Biochemist: What surface does this minibinder cover on its target, glycogen synthase from Lentisphaerota?

The target sequence is: MSCESPAIAFDASVVQPPFTGVQNAVREQAAALLELWRPGEAAIITGDDGLARLAAERQAPVFACPPFKAGRTLRIAWQQLCLPRLLRQRRISALHAGAYTAPWRCPVPYLLNVHDVIAIDHPRLCSWRNAAHIRLLLPHSIKNAAVNLVSTHHGADRLRALWGIPSARIVVSPLGVDSERFSAPSSWPAFLPFSEGEPYWLFVGNLEPKKGIDILLDAFARQPGTPAARLVIAGRAAWKCGAVVDRIRNWMPSNQVVWLGSVAAEVLPALYQHAVAFVFPSLCEGFGLPVLEAMAAGTVVIHSDHPAVAEAAGGAGVSAPVGDADALATAMRQVMASPSRQSELREQGQAHARQYTWRRWAETALPLLRQTAARGG

The 68-residue starting binder is: QTLRETKKIVREFFENIKKDLKERGVEMAYSIGTFRLEGELYILVILHAIDEDGKKHVYIFILEVEPD

Structural biologist: A mostly helical surface, where the target's W104, W128, L81 and L136 lie among many arginines. The binder meets it with a helix and three strands. All the structures and outcomes here are computed predictions about that interface, not measurements.

Biochemist: With the start as our baseline, would a design with L47M and H57N be preferred?

Structural biologist: Yes, it is predicted to bind better and becomes the baseline. On strand 2, L47 has no steady target contact, whereas M47 reaches the target's W128. On strand 3, H57 rests against the target's W128 and R129, which N57 only grazes. Flexible methionine may suit the tryptophan ring, but either mutation could be responsible.

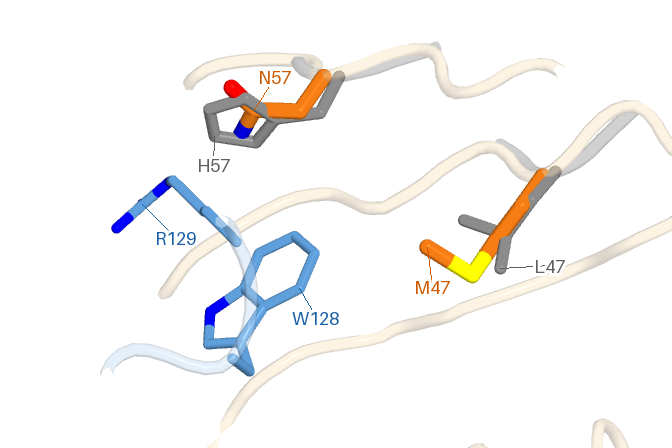
H57N and L47M beside target W128 and R129, with old side chains gray, new ones orange and target residues blue. Each close-up shows one of several predicted models, with close polar atoms joined by dashes; the text follows the consensus of the predictions, so the two can differ.

Biochemist: Following E38R and E64L, how does the binder compare?

Structural biologist: Its predicted binding is worse, so the baseline stays. Loop residue E38 forms a salt bridge with the target's R85, and R38 puts a like charge there instead. On strand 3, L64 touches the target's P84 and R105 but gives up glutamate's bridges to R88 and R105. Removing acids from so positive a patch is the likely cost.

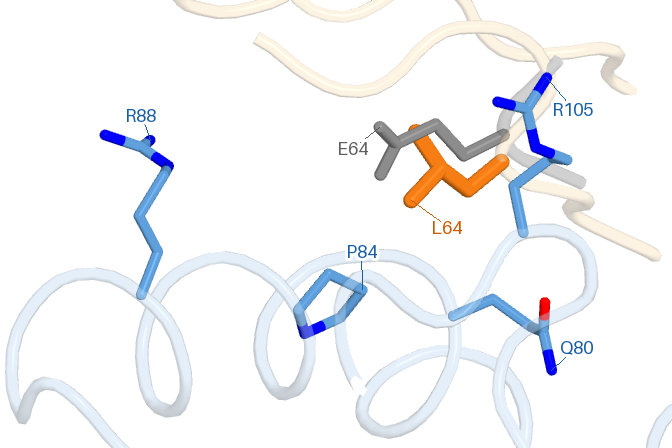
E64L with target Q80, P84, R88 and R105.

Biochemist: Any binding benefit from A49Y?

Structural biologist: None. It is a large predicted liability and is set aside. A49, on strand 2, sits against the target's W128. With tyrosine, the binder cannot be placed reliably, so its new contacts are unknown. Presumably a space that fits a methyl group cannot take a ring.

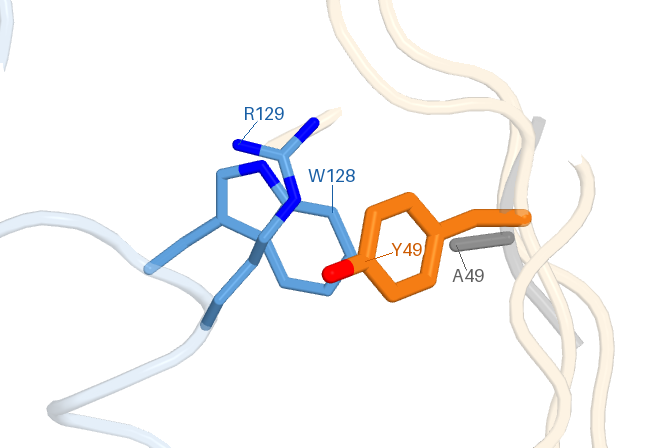
A49Y laid onto the earlier design's pose, near target W128 and R129.

Biochemist: Take F13M with L37F: does binding drop?

Structural biologist: Yes, predicted binding drops, and neither is kept. In the helix, F13 lies against the target's R135 and L136, while M13 touches L136 and P139. Position 37, on strand 1, meets the target's L81 either way. The binder's M47 also loses the target's W128. The helix may need its aromatic ring, though the mutations aren't separated.

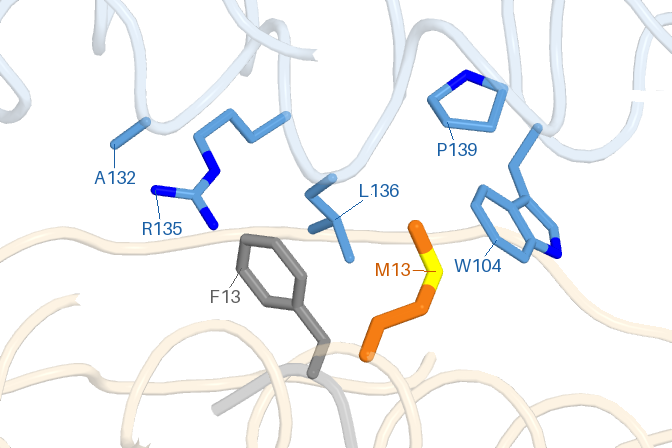
F13M with target R135, L136 and P139 among its neighbors.

Biochemist: Would Y59E be preferred over the baseline?

Structural biologist: Yes, it is expected to bind better and is carried forward. On strand 3, Y59 leans on the target's W128 and R129. E59 instead hydrogen-bonds to the target's T73 and touches H133, while the binder's N57 settles against R129. A smaller polar side chain seems to fit this spot better.

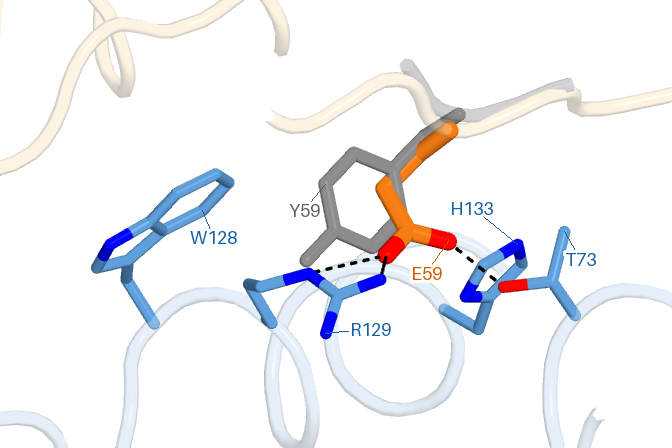
Y59E with target T73, W128, R129 and H133.

Biochemist: How does the design compare after R24D and L63Y?

Structural biologist: Modelled binding is worse, so both are dropped. In the helix, D24 turns a like-charge encounter with the target's R124 into a salt bridge, but loses arginine's hydrogen bond to the C126 backbone. On strand 3, L63 touches the target's W104, and Y63 adds Q80, L136 and L137. However, the binder's I60 loses its backbone hydrogen bond to target H133, and its F61 loses target L136. Tyrosine's bulk may displace the strand.

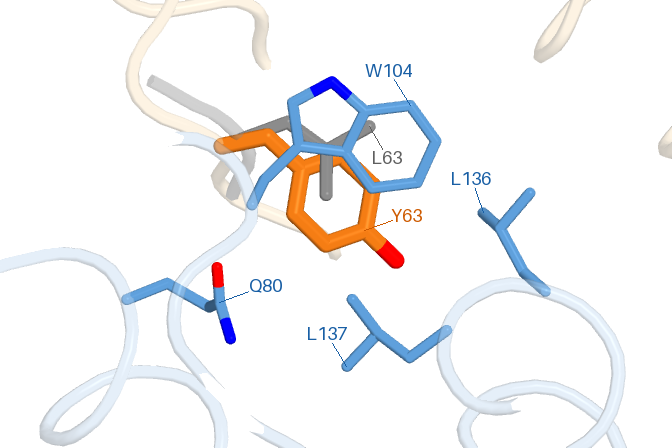
L63Y with target Q80, W104, L136 and L137.

Biochemist: Is there any benefit from I17F and D20E?

Structural biologist: Yes, a predicted benefit, making this the baseline. Both original helix residues merely brush the target's R135. F17 now lies against the target's W128 and A132, and E20 forms a salt bridge with R135, although the binder's E23 loses its bridge to R124. Extra reach plausibly helps at one or both positions.

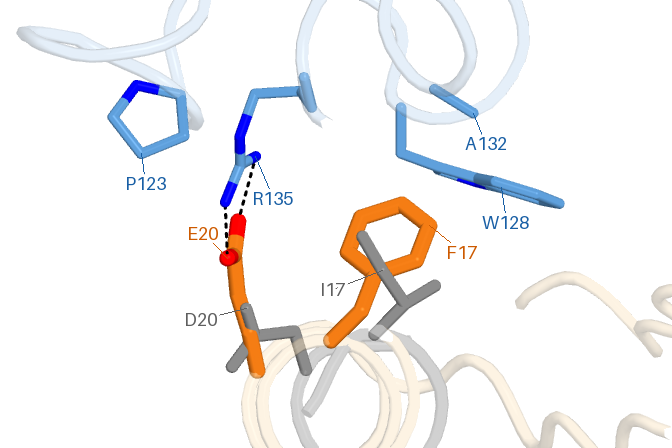
I17F and D20E with target P123, W128, A132 and R135.

Biochemist: Judge F61A: does binding fall?

Structural biologist: Yes, predicted binding falls steeply, so F61 stays. From strand 3, its ring nestles against the target's A132, H133 and L136. Alanine touches only the target's L74, and the binder's F17, F35 and E40 each lose a contact. That suggests the ring holds the wider interface in position.

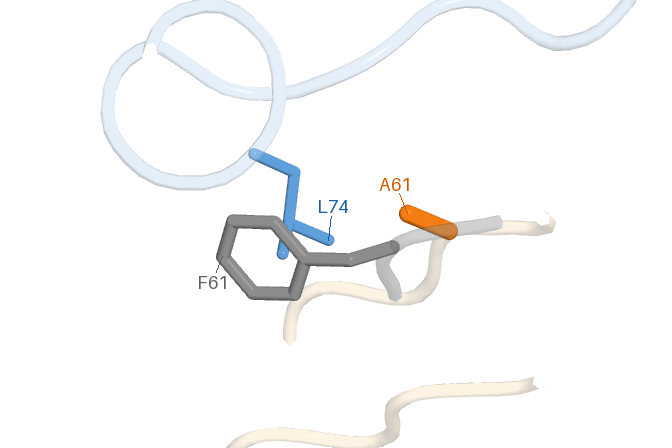
F61A near target L74, with the old binder laid onto the new pose.

Biochemist: Would you prefer L21M with E59Q?

Structural biologist: No, neither design is predicted to bind better, and the baseline stands. Helix position 21 touches the target's W128 either way. In the baseline, E59 hydrogen-bonds to the target's T73 and bridges to R129, while Q59 hydrogen-bonds to H133 and the R129 backbone. Polarity may matter more than charge here.

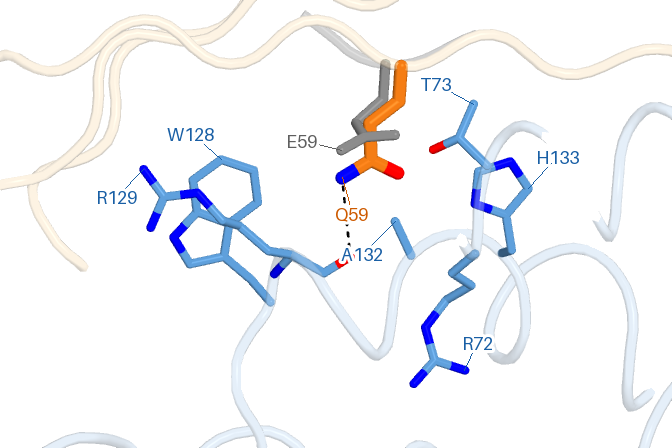
E59Q near target residues including T73, R129 and H133.

Biochemist: Following L21F and E64K, where does binding stand?

Structural biologist: Below the baseline in the prediction, so neither is retained. F21 keeps leucine's contact with the target's W128. K64 forfeits the bridges to the target's R88 and R105 and puts a positive charge beside R88, which also loses its bridge to the binder's E40. Charge reversal is the likelier cause.

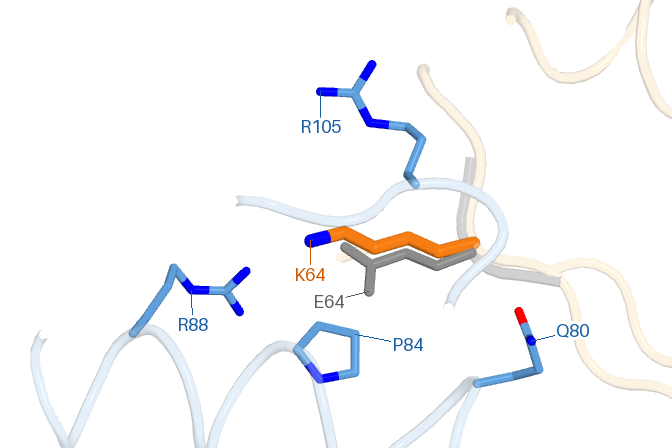
E64K with target Q80, P84, R88 and R105.

Biochemist: Any gain from Q1L and R24E?

Structural biologist: No predicted benefit or harm, so the baseline is unchanged. At the binder's tip, L1 keeps glutamine's contact with the target's H140 and adds W104. E24 trades arginine's hydrogen bonds to the target's P123 and C126 backbones for a salt bridge with K240. Gains and losses may cancel.

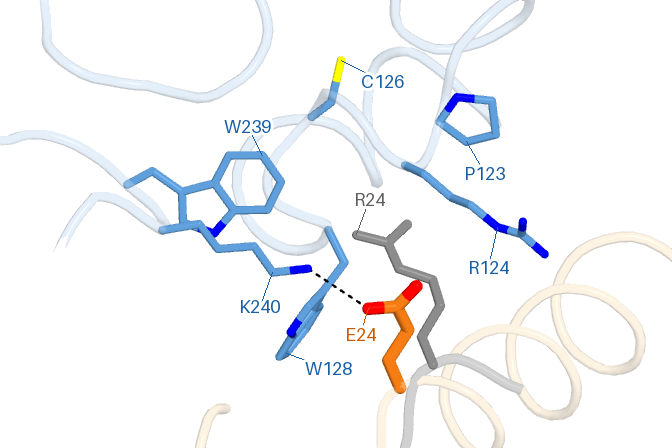
R24E near target residues including P123, R124, C126 and K240.

Biochemist: Consider I9L: does binding drop?

Structural biologist: No, computed binding holds steady, and I9 remains. Both isomers rest on the target's W104 from the helix, so either hydrophobic shape appears adequate.

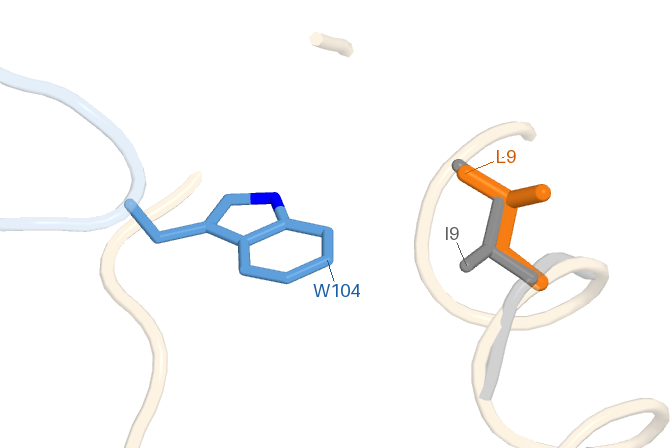
I9L beside target W104.

Biochemist: Would F13L with I62F be preferred?

Structural biologist: No, the baseline is predicted to bind better and is kept. L13 preserves phenylalanine's contacts with the target's R135 and L136. On strand 3, F62 keeps isoleucine's contact with the target's L81 and adds A77. But the binder's F35 loses L81, and its I60 loses the backbone hydrogen bond to H133. Crowding along the strand or losing the ring at 13 could explain it.

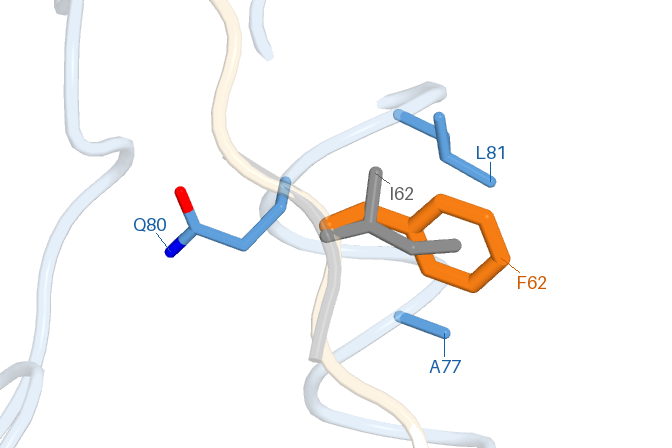
I62F with target A77, Q80 and L81.

Biochemist: How does the binder compare with E38Q and E66W in place?

Structural biologist: It is expected to bind comparably, and neither is adopted. Both loop positions give up salt bridges, but Q38 hydrogen-bonds to the target's R85 and W66 still lies against R105. The binder's V65 also gains a backbone hydrogen bond to R105, which may compensate.

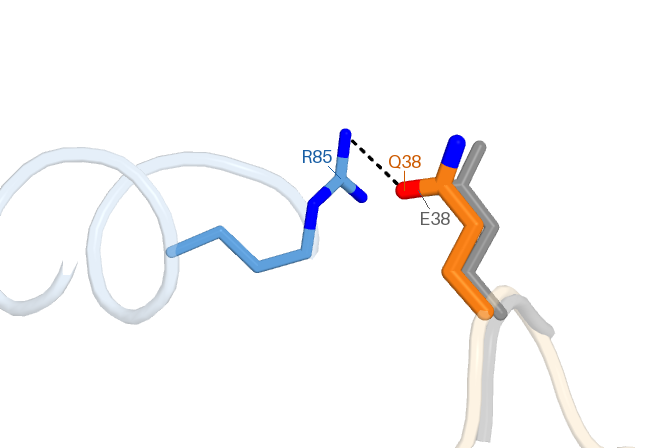
E38Q beside target R85.

Biochemist: Does F35R bring any benefit?

Structural biologist: Neither benefit nor harm is predicted, so F35 stays. On strand 1, it touches the target's L81, whereas R35 finds no steady partner, and the binder's I62 loses L81 too. The contacts don't explain why this is tolerated.

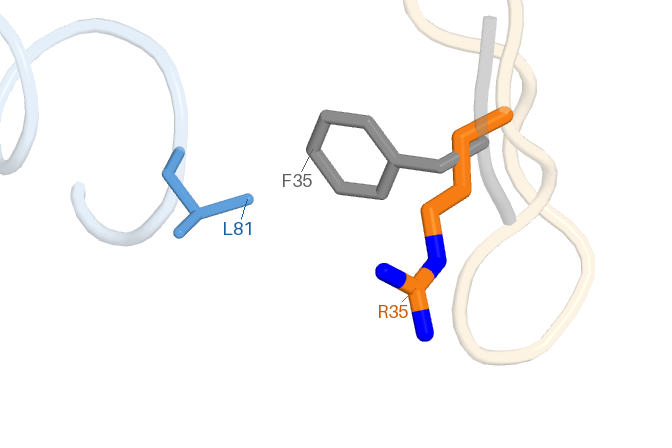
F35R beside target L81.

Biochemist: Which design is best overall?

Structural biologist: The one carrying I17F, D20E, L47M, H57N and Y59E. It is predicted to bind far better than the start, with a confidently modelled interface.

Its sequence is: QTLRETKKIVREFFENFKKELKERGVEMAYSIGTFRLEGELYILVIMHAIDEDGKKNVEIFILEVEPD

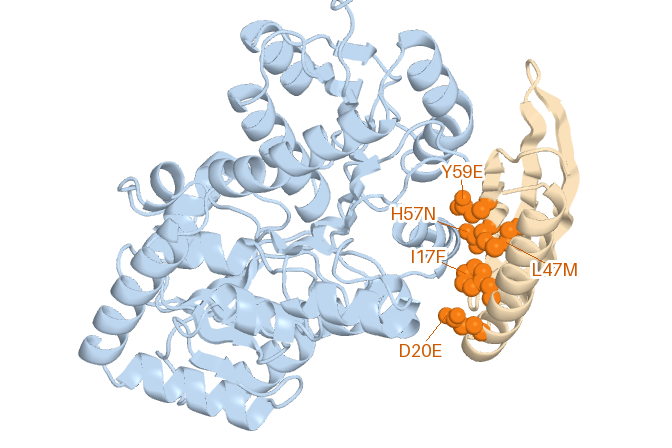
The final complex, with the target pale blue, the binder pale orange and side chains that differ from the start as orange spheres.

Biochemist: So what does this target want from a binder?

Structural biologist: The predictions favor a closely fitted hydrophobic center. The clearest needs in the binder are a ring at 61, against the target's A132, H133 and L136, and a small residue at 49, against W128. The binder's F17 and M47 also cover that tryptophan, and its F13 meets L136, though their support comes from paired mutations.

Around that center, they favor glutamate or glutamine at binder position 59, near the target's H133, and acids facing target arginines: E20 toward R135, and E64 toward R88 and R105. Binder positions 1, 9, 35 and 66 appear more forgiving.

They argue against shrinking F61 or putting a ring at 49. More tentatively, they also disfavor replacing F13, bulky rings at 62 or 63, and positive charge at 38 or 64.